# Shaping an antibody interface against PPT2

The target was human lysosomal thioesterase PPT2: SYKPVIVVHGLFDSSYSFRHLLEYINETHPGTVVTVLDLFDGRESLRPLWEQVQGFREAVVPIMAKAPQGVHLICYSQGGLVCRALLSVMDDHNVDSFISLSSPQMGQYGDTDYLKWLFPTSMRSNLYRICYSPWGQEFSICNYWHDPHHDDLYLNASSFLALINGERDHPNATVWRKNFLRVGHLVLIGGPDDGVITPWQSSFFGFYDANETVLEMEEQLVYLRDSFGLKTLLARGAIVRCPMAGISHTAWHSNRTLYETCIEPWLS

The starting binder was an antibody Fv: VH: QVQLVQSGAEVKKPGSSVKVSCKASGGTFSNYAISWVRQAPGQGLEYLGYIIPEYGTANYNEKFKGRVTITADKSTSTAYMELSSLRSEDTAVYYCARGTHWYDSKPYGMDVWGQGTMVTVSS VL: DVVMTQSPLSLPVTLGQPASISCRSSQSLVHSDGNTYLYWFQQRPGQSPRRLIYKVSNRDSGVPDRFSGSGSGTDFTLKISRVEAEDVGVYYCMQGTYWPPTFGQGTKLEIK

The predicted pose of the binder on its target:
Amino acid sequence: SYKPVIVVHGLFDSSYSFRHLLEYINETHPGTVVTVLDLFDGRESLRPLWEQVQGFREAVVPIMAKAPQGVHLICYSQGGLVCRALLSVMDDHNVDSFISLSSPQMGQYGDTDYLKWLFPTSMRSNLYRICYSPWGQEFSICNYWHDPHHDDLYLNASSFLALINGERDHPNATVWRKNFLRVGHLVLIGGPDDGVITPWQSSFFGFYDANETVLEMEEQLVYLRDSFGLKTLLARGAIVRCPMAGISHTAWHSNRTLYETCIEPWLS
Amino acid sequence: QVQLVQSGAEVKKPGSSVKVSCKASGGTFSNYAISWVRQAPGQGLEYLGYIIPEYGTANYNEKFKGRVTITADKSTSTAYMELSSLRSEDTAVYYCARGTHWYDSKPYGMDVWGQGTMVTVSS
Amino acid sequence: DVVMTQSPLSLPVTLGQPASISCRSSQSLVHSDGNTYLYWFQQRPGQSPRRLIYKVSNRDSGVPDRFSGSGSGTDFTLKISRVEAEDVGVYYCMQGTYWPPTFGQGTKLEIK
Repeated sequence: SYKPVIVVHGLFDSSYSFRHLLEYINETHPGTVVTVLDLFDGRESLRPLWEQVQGFREAVVPIMAKAPQGVHLICYSQGGLVCRALLSVMDDHNVDSFISLSSPQMGQYGDTDYLKWLFPTSMRSNLYRICYSPWGQEFSICNYWHDPHHDDLYLNASSFLALINGERDHPNATVWRKNFLRVGHLVLIGGPDDGVITPWQSSFFGFYDANETVLEMEEQLVYLRDSFGLKTLLARGAIVRCPMAGISHTAWHSNRTLYETCIEPWLS
Repeated sequence: QVQLVQSGAEVKKPGSSVKVSCKASGGTFSNYAISWVRQAPGQGLEYLGYIIPEYGTANYNEKFKGRVTITADKSTSTAYMELSSLRSEDTAVYYCARGTHWYDSKPYGMDVWGQGTMVTVSS
Repeated sequence: DVVMTQSPLSLPVTLGQPASISCRSSQSLVHSDGNTYLYWFQQRPGQSPRRLIYKVSNRDSGVPDRFSGSGSGTDFTLKISRVEAEDVGVYYCMQGTYWPPTFGQGTKLEIK
């Protein structure tokens, strides 16, 4: 009687990370079919995001076909970008709730341990030299790197984020917007103690201006132009914001209070 | 210009509950984190938790899990902190404090404080 | 939880002389956004705490310029260049980089 749930993991992640989330769903929504997609695990999560979108698309098609009443997506971290692109490229998706769990929806501009491990001599101020090159765009983290001090390079070089945000012209932009708008609810989850997503407000479609002042969703050009449907969704009452402090990046899918407050109400 | 006015002192018996109110005036309420902090007599400060009234989202210091509930009423610009299963060591002054806008980097700034509410737990 | 350690815990000072209060954290308070969420509060006798300094060195409005904050990483200092009678009270550092926010033990400033 509950809609199936599809779970999409993040960078350097795997399906095992969601064992606690699965427990919570089983306790509150017994009988729900939950599929945690076991694709692009670990280091494979560094593959270009369009490659990941294609693979995840192939995996979700049969699940959606078996559930004509609809499905829910829970998409964690980098996985939230994969899911948003899925919703744009699939004209036949039947997603009711798209639950974005601390995802860098407007991009990433932070010095993190992940960044130091991948590019040991780089800092957020100079990573644009790597990421905004054809070689850099072969890595998923660079597909959503968003340096507010080099916006011209971002707009020209981004092979993923600038396209799905409608920040750079693309022949499919109108169709992608139409497809994305078929979602029932967009549930945005994140918080100031995440420690990885920078700014953490990226999970709510906020991002830095050139002075590193965070502008909220409603102040962003992509919102004002309604480039991929955010303004339309907000006007319908379809956007749910659920900020929660005190949760680190790796704890979003293993915190019972977060699940009960921000996720459970949307798993009809 | 924002002022936070708290409810009056309370004397409670062990095992009971107390609910302290914190009314905001002279400024905006709903989009600012309202934090709760306590201070036992002669002791330092201890953070209890916060609420964002606009979204109703609250989170608690793990040390108080299961005993603390923080709520807010946007229509009256009032936040509440309820502490249950009271013990003598819960005797303290309880403060509310306004943080920064929820959308800021860290909402815990606590730039405006209430006057405090003494809660005494004795048999 | 991040442990905040203040020294000294008691600080008798002659009026007009400088005072310095140290605060050390159990781990770096530098956030991935480059900011350090370290705060200083003053609590005068019988009063609520009052914020003096936010993000290491920024004075709040109405705080006299004799108060200054400094430091980085794990080591922070509040200085009062010339102590006045109204400065008597307890001073607390607090970190807000990591959940939950945590306070130092307090430093009681007294006039000799």

The site combined PPT2's loop at P192–T198, the neighbouring W200, Q201 and F204, a patch at V214–E216, and a strand and loop at R241–I247. Numbering is sequential along each chain and follows no antibody scheme. Every structure and binding outcome here came from computation rather than experiment. Each variant was built from, and compared with, the best design so far, called the template.

## CDR-H3 and CDR-H2

Where heavy-chain T100->S/H101->K/Y103->F/K106->L/G109->Y was introduced, predicted affinity climbed. Lacking a hydroxyl, F103 gave up a hydrogen bond to target G206, but it kept its backbone bond to Q201 and extended its packing to V214 and L215, which suit a nonpolar ring. L106 still lay against target P192 but lost the salt bridge to D193. The other changed residues made no lasting contact, and no single change could be credited. This variant became the template.

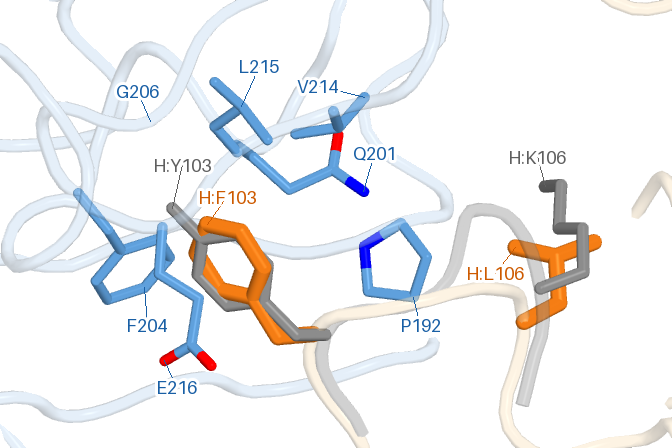
Heavy-chain Y103->F/K106->L, with old side chains gray, new ones orange, and target residues including P192, Q201 and V214–E216 blue. Here and below, any dashes link polar atoms that lie close in one sampled model; the text counts only contacts that most of the models share.

Through heavy-chain N59->H/L106->T the binder was modified again, and its computed affinity held steady. Histidine preserved the hydrogen bond to the backbone of target A245 and added packing against M244 and G246, while T106 still reached target P192. The extra contact brought no net benefit, and the template stood.

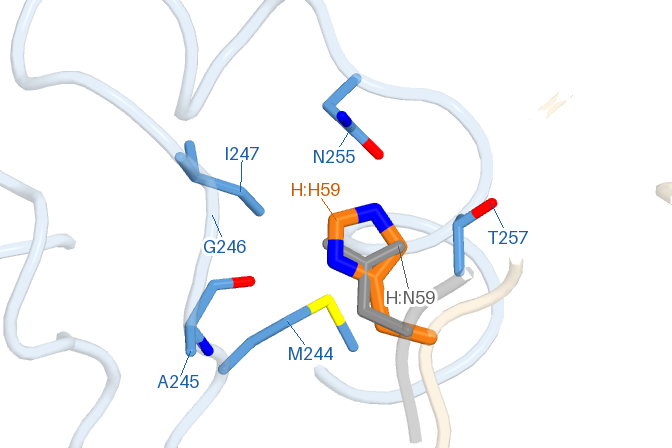
Heavy-chain N59->H beside target M244–I247.

With heavy-chain T57->V/L106->T included, the binder was predicted to fall far short of the template. T57 had rested against target C242 and P243 and hydrogen-bonded to the P243 backbone. Valine has a similar shape but no hydroxyl, which suggested that this bond mattered. The variant could not be placed reliably on PPT2, so its contacts were unknown.

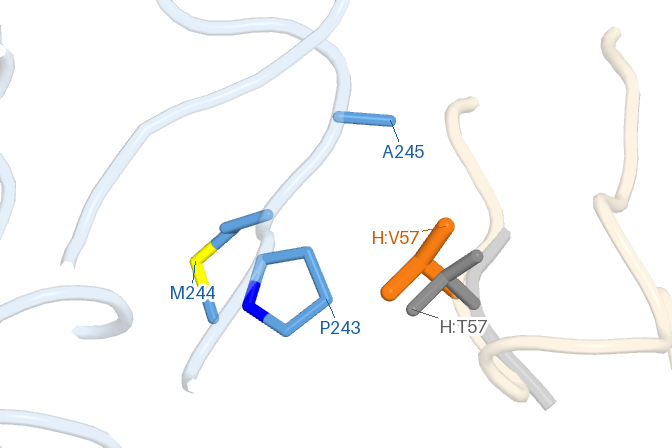
Heavy-chain T57->V near target P243–A245, with the old binder laid onto the new pose.

The expectation for heavy-chain D104->G/L106->T was much weaker binding. Position 104 only grazed target Q201 before and after, but T106 left target P192 and heavy-chain F103 lost target V214 and L215. Glycine's flexibility may have loosened the loop that presents F103, although that change was not tested alone.

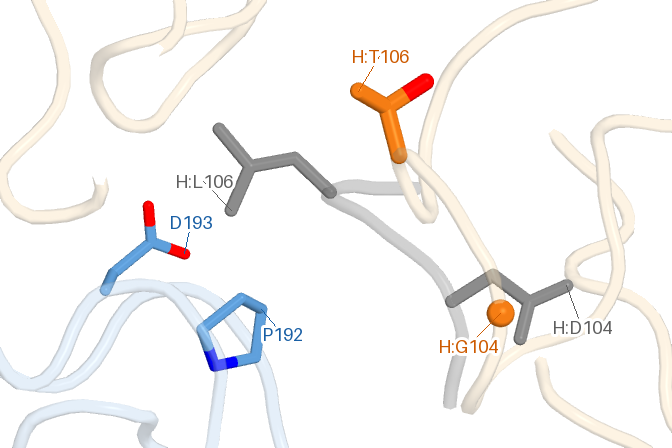
Heavy-chain D104->G/L106->T with target P192 and D193.

## The light-chain loops and CDR-H3

Where light-chain S32->Y/W99->Y was made, modelled affinity slipped. Y32 exchanged serine's backbone bond at target G195 for one at I197 and spread across D194–T198, while Y99 touched target A245 as well as G246. However, heavy-chain T57 lost its bond and packing at target P243, a cost that may have outweighed the local gains.

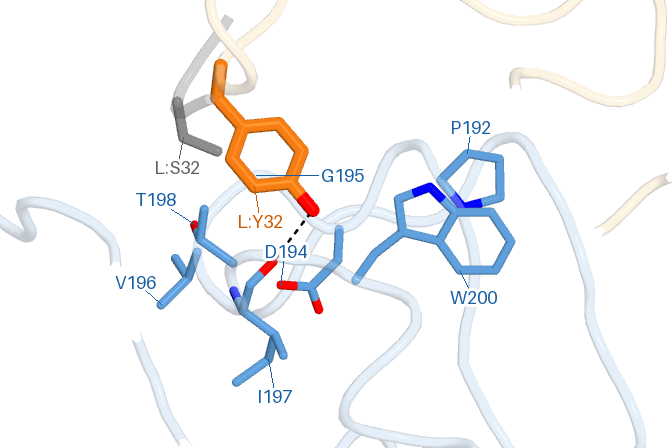
Light-chain S32->Y beside target D194–T198.

The binder was next modified through heavy-chain F103->L/L106->T, and its predicted affinity fell sharply. L103 kept the backbone bond to target Q201 but left V214–E216 for W200 and F204, and T106 scarcely reached target P192. Heavy-chain D104 also came close to the like-charged target E216. Leucine appeared a poor substitute for a broad, flat ring.

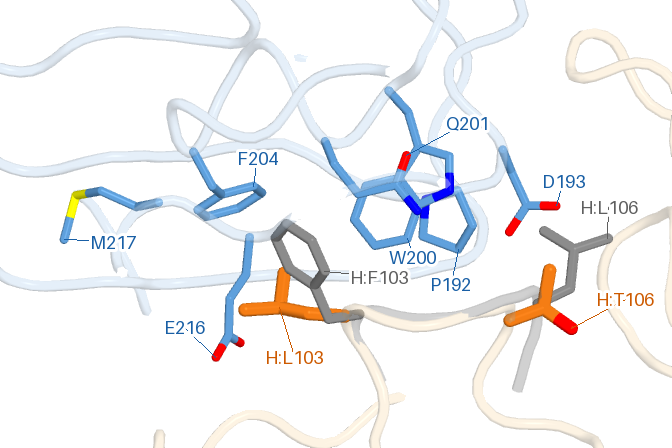
Heavy-chain F103->L/L106->T with target P192, W200, Q201, F204 and E216.

## CDR-H2 and CDR-H1

With heavy-chain N59->S/L106->T included, the binder was expected to outbind the template. S59 retained the bond to the target A245 backbone and also nestled against that residue, while heavy-chain Y55 gained a hydrogen bond to target R241. T106 lost steady contact and some interactions elsewhere disappeared, so the contacts explained the gain only partly. Both changes entered the template.

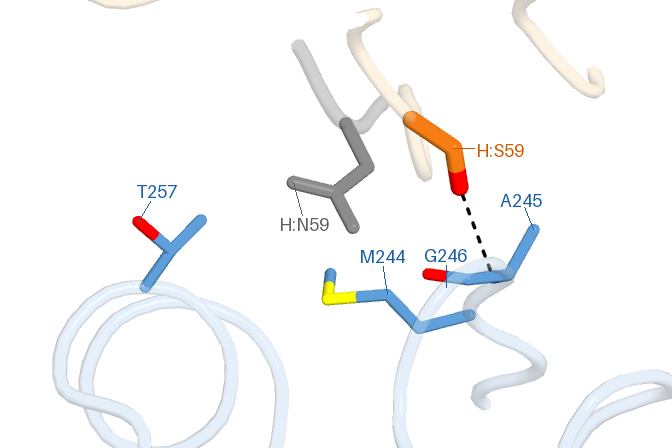
Heavy-chain N59->S beside target M244–G246.

The prediction for heavy-chain N31->S/S59->N was weaker binding. Neither residue at position 31 engaged PPT2, and the restored N59 bonded to target A245 without serine's packing. That small loss was a possible cause, though an indirect effect of S31 could not be excluded.

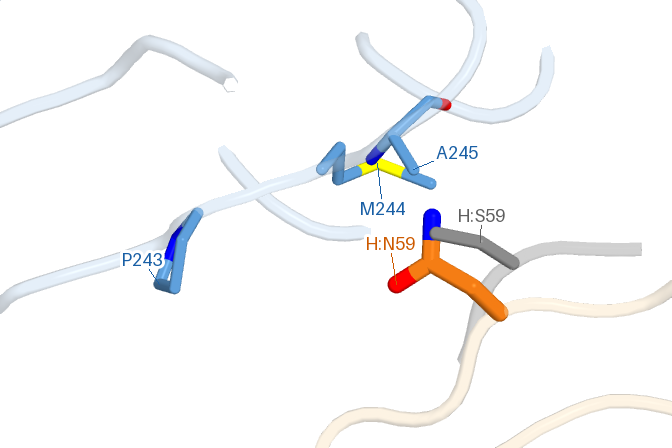
Heavy-chain S59->N beside target P243–A245.

Where heavy-chain T57->I/S59->N was made, computed affinity dropped steeply. No dependable bound arrangement emerged. Isoleucine, like valine, keeps threonine's branching but cannot form its side-chain bond to target P243, which again pointed to the hydroxyl.

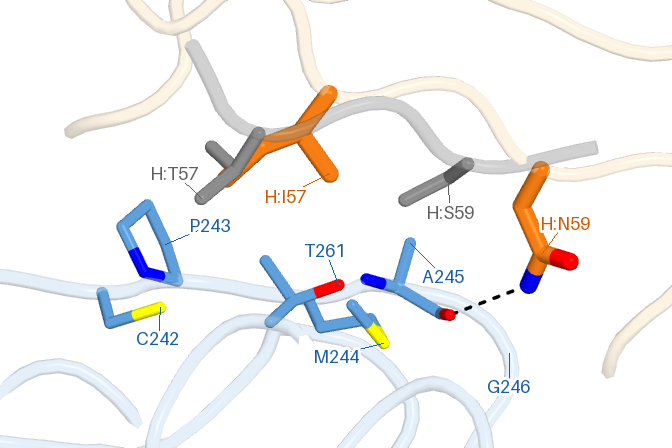
Heavy-chain T57->I/S59->N with target C242–G246 and T261.

## Both chains around target D193 and A245

Through heavy-chain A33->Y/S59->N and light-chain H31->R/S32->Y/Y98->R, both chains were modified, and predicted affinity rose. Heavy-chain Y33 reached target A245, which alanine had not, and N59 kept the backbone bond there. Light-chain H31 had only brushed target P192, whereas the longer, positive R31 bonded to its backbone and formed a salt bridge with target D193. Light-chain Y32 covered target G195, V196 and T198 and bonded to the I197 backbone, while light-chain position 98 stayed peripheral.

The whole set was carried forward. Both S59->N and S32->Y had appeared in less favored variants, a reminder that a group's outcome does not settle the value of each member.

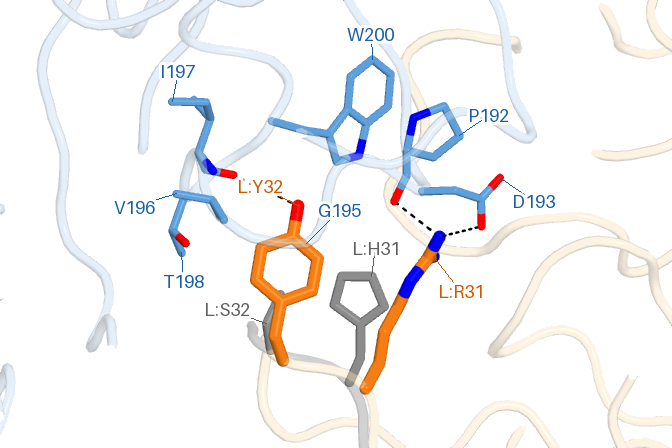
Light-chain H31->R/S32->Y with target P192, D193 and G195–T198.

With heavy-chain T57->M/N59->M/D104->L and light-chain R31->W included, the binder was predicted to underperform the template badly. The methionines made packing contacts but lost the backbone bonds to target P243 and A245. W31 lay along target D193–G195 without arginine's hydrogen bond or salt bridge, and L104 remained marginal. Nonpolar bulk seemed unable to replace polar partners.

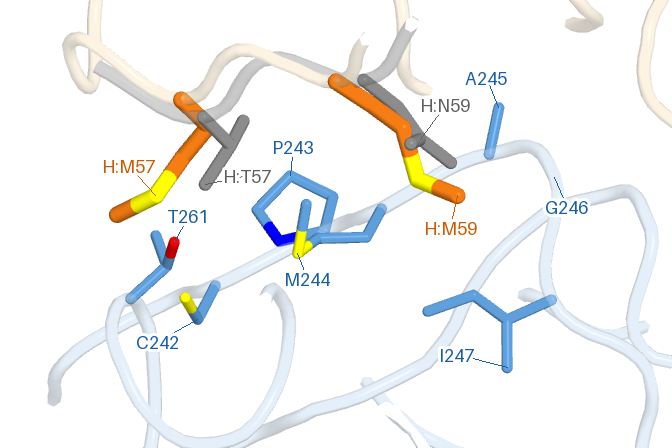
Heavy-chain T57->M/N59->M with target C242–I247 and T261.

The expectation for heavy-chain S30->N/N31->T/Y50->I with light-chain D33->T/R98->Y was stronger binding. I50 surrendered tyrosine's bond to target A245 and hardly met it, and the other new residues had no steady contact. Elsewhere, heavy-chain S105 gained a hydrogen bond to target W200, and heavy-chain P107 settled against target P192. The benefit may therefore have been indirect. This variant became the template.

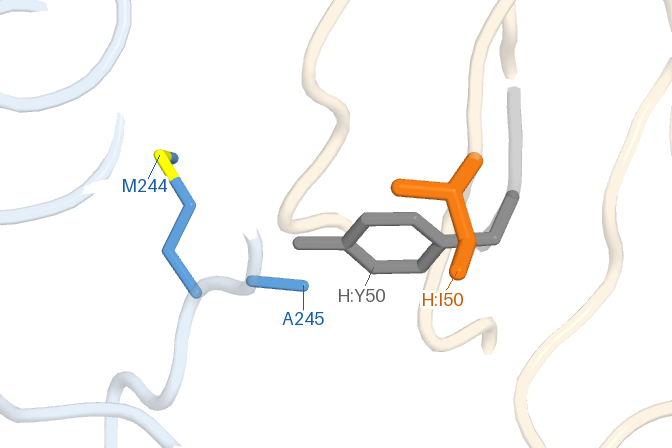
Heavy-chain Y50->I beside target M244 and A245.

## The heavy-chain loops and adjoining framework

Where heavy-chain N30->S/A58->I was made, modelled affinity was preserved. Position 30 stayed out of contact, and isoleucine, like alanine, merely skimmed target M244 and T257. The larger side chain apparently found little to grip, and the template was retained.

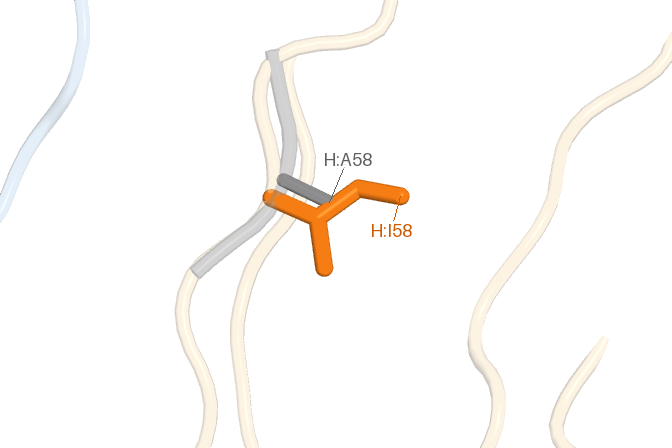
Heavy-chain A58->I, with no target residue close enough to draw.

The binder was modified through heavy-chain S105->V alone, and its predicted affinity stayed about level. Valine lost the hydrogen bond to target W200 and only brushed Q201 and V214, so that bond seemed dispensable. The template kept serine.

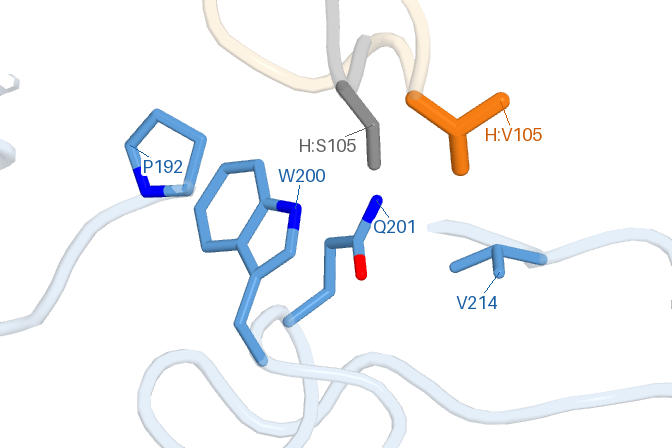
Heavy-chain S105->V with target P192, W200, Q201 and V214.

With heavy-chain N30->S/N61->A included, the binder was expected to track the template closely. Neither position engaged PPT2 before or after. Light-chain Y32 lost its hold on target I197 and T198, perhaps offset by new heavy-chain packing against target M244 and A245. These changes were not kept.

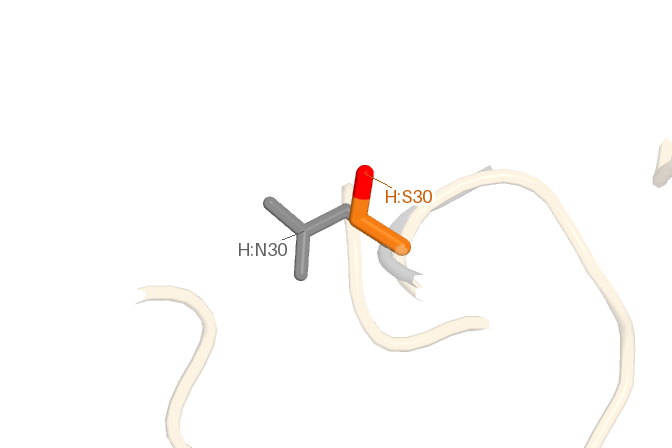
Heavy-chain N30->S, with no target residue near enough to show.

The prediction for heavy-chain T57->W was far weaker binding. Tryptophan still touched target C242, P243 and T261, but it lost M244 and bonded to the backbone of R241 instead of P243. Contacts also shifted at heavy-chain Y33 and F103 and light-chain Y32, suggesting that the bulky ring displaced the binder. This lone change isolated the sensitivity of position 57, and it was discarded.

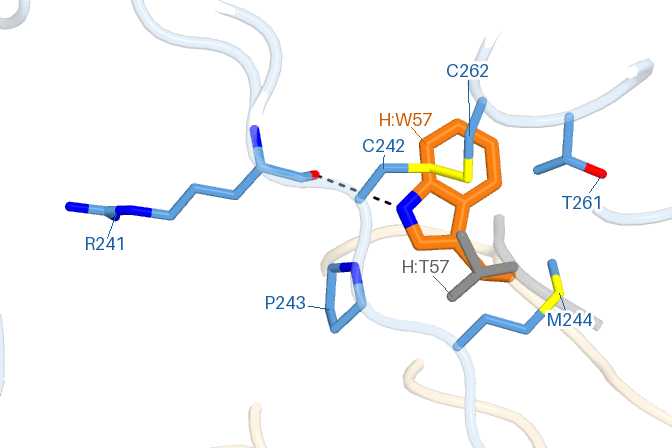
Heavy-chain T57->W with target R241–M244, T261 and C262.

## What PPT2 wanted from a binder

The best design was the template formed by heavy-chain S30->N/N31->T/Y50->I and light-chain D33->T/R98->Y. It had a confidently modelled interface and was predicted to bind far better than the starting Fv.

Its sequence was: VH: QVQLVQSGAEVKKPGSSVKVSCKASGGTFNTYYISWVRQAPGQGLEYLGIIIPEYGTANYNEKFKGRVTITADKSTSTAYMELSSLRSEDTAVYYCARGSKWFDSTPYYMDVWGQGTMVTVSS VL: DVVMTQSPLSLPVTLGQPASISCRSSQSLVRYTGNTYLYWFQQRPGQSPRRLIYKVSNRDSGVPDRFSGSGSGTDFTLKISRVEAEDVGVYYCMQGTYWPPTFGQGTKLEIK

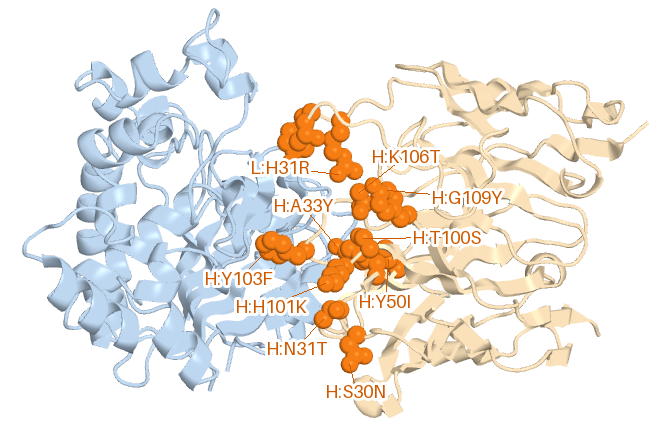
The final complex, with the target pale blue, the binder pale orange, and side chains that differ from the start as orange spheres.

Along target R241–G246, the predictions most clearly favored heavy-chain T57, a small side chain offering a hydroxyl to the target backbone. Heavy-chain position 59 accepted asparagine, serine or histidine, each able to bond to target A245. Heavy-chain Y33 added packing there, while I52, Y55 and W102, never varied, surrounded target P243.

Elsewhere, the favored designs placed aromatic heavy-chain F103 against target Q201 and V214–E216, positive light-chain R31 beside target D193, and light-chain Y32 along target G195–T198. These preferences came from grouped changes and were therefore less certain.

The predictions disfavored nonpolar or bulky replacements for heavy-chain T57, as well as the variants carrying heavy-chain F103->L or replacing D104. Extra packing was not enough when the hydrogen bond to target P243 was lost.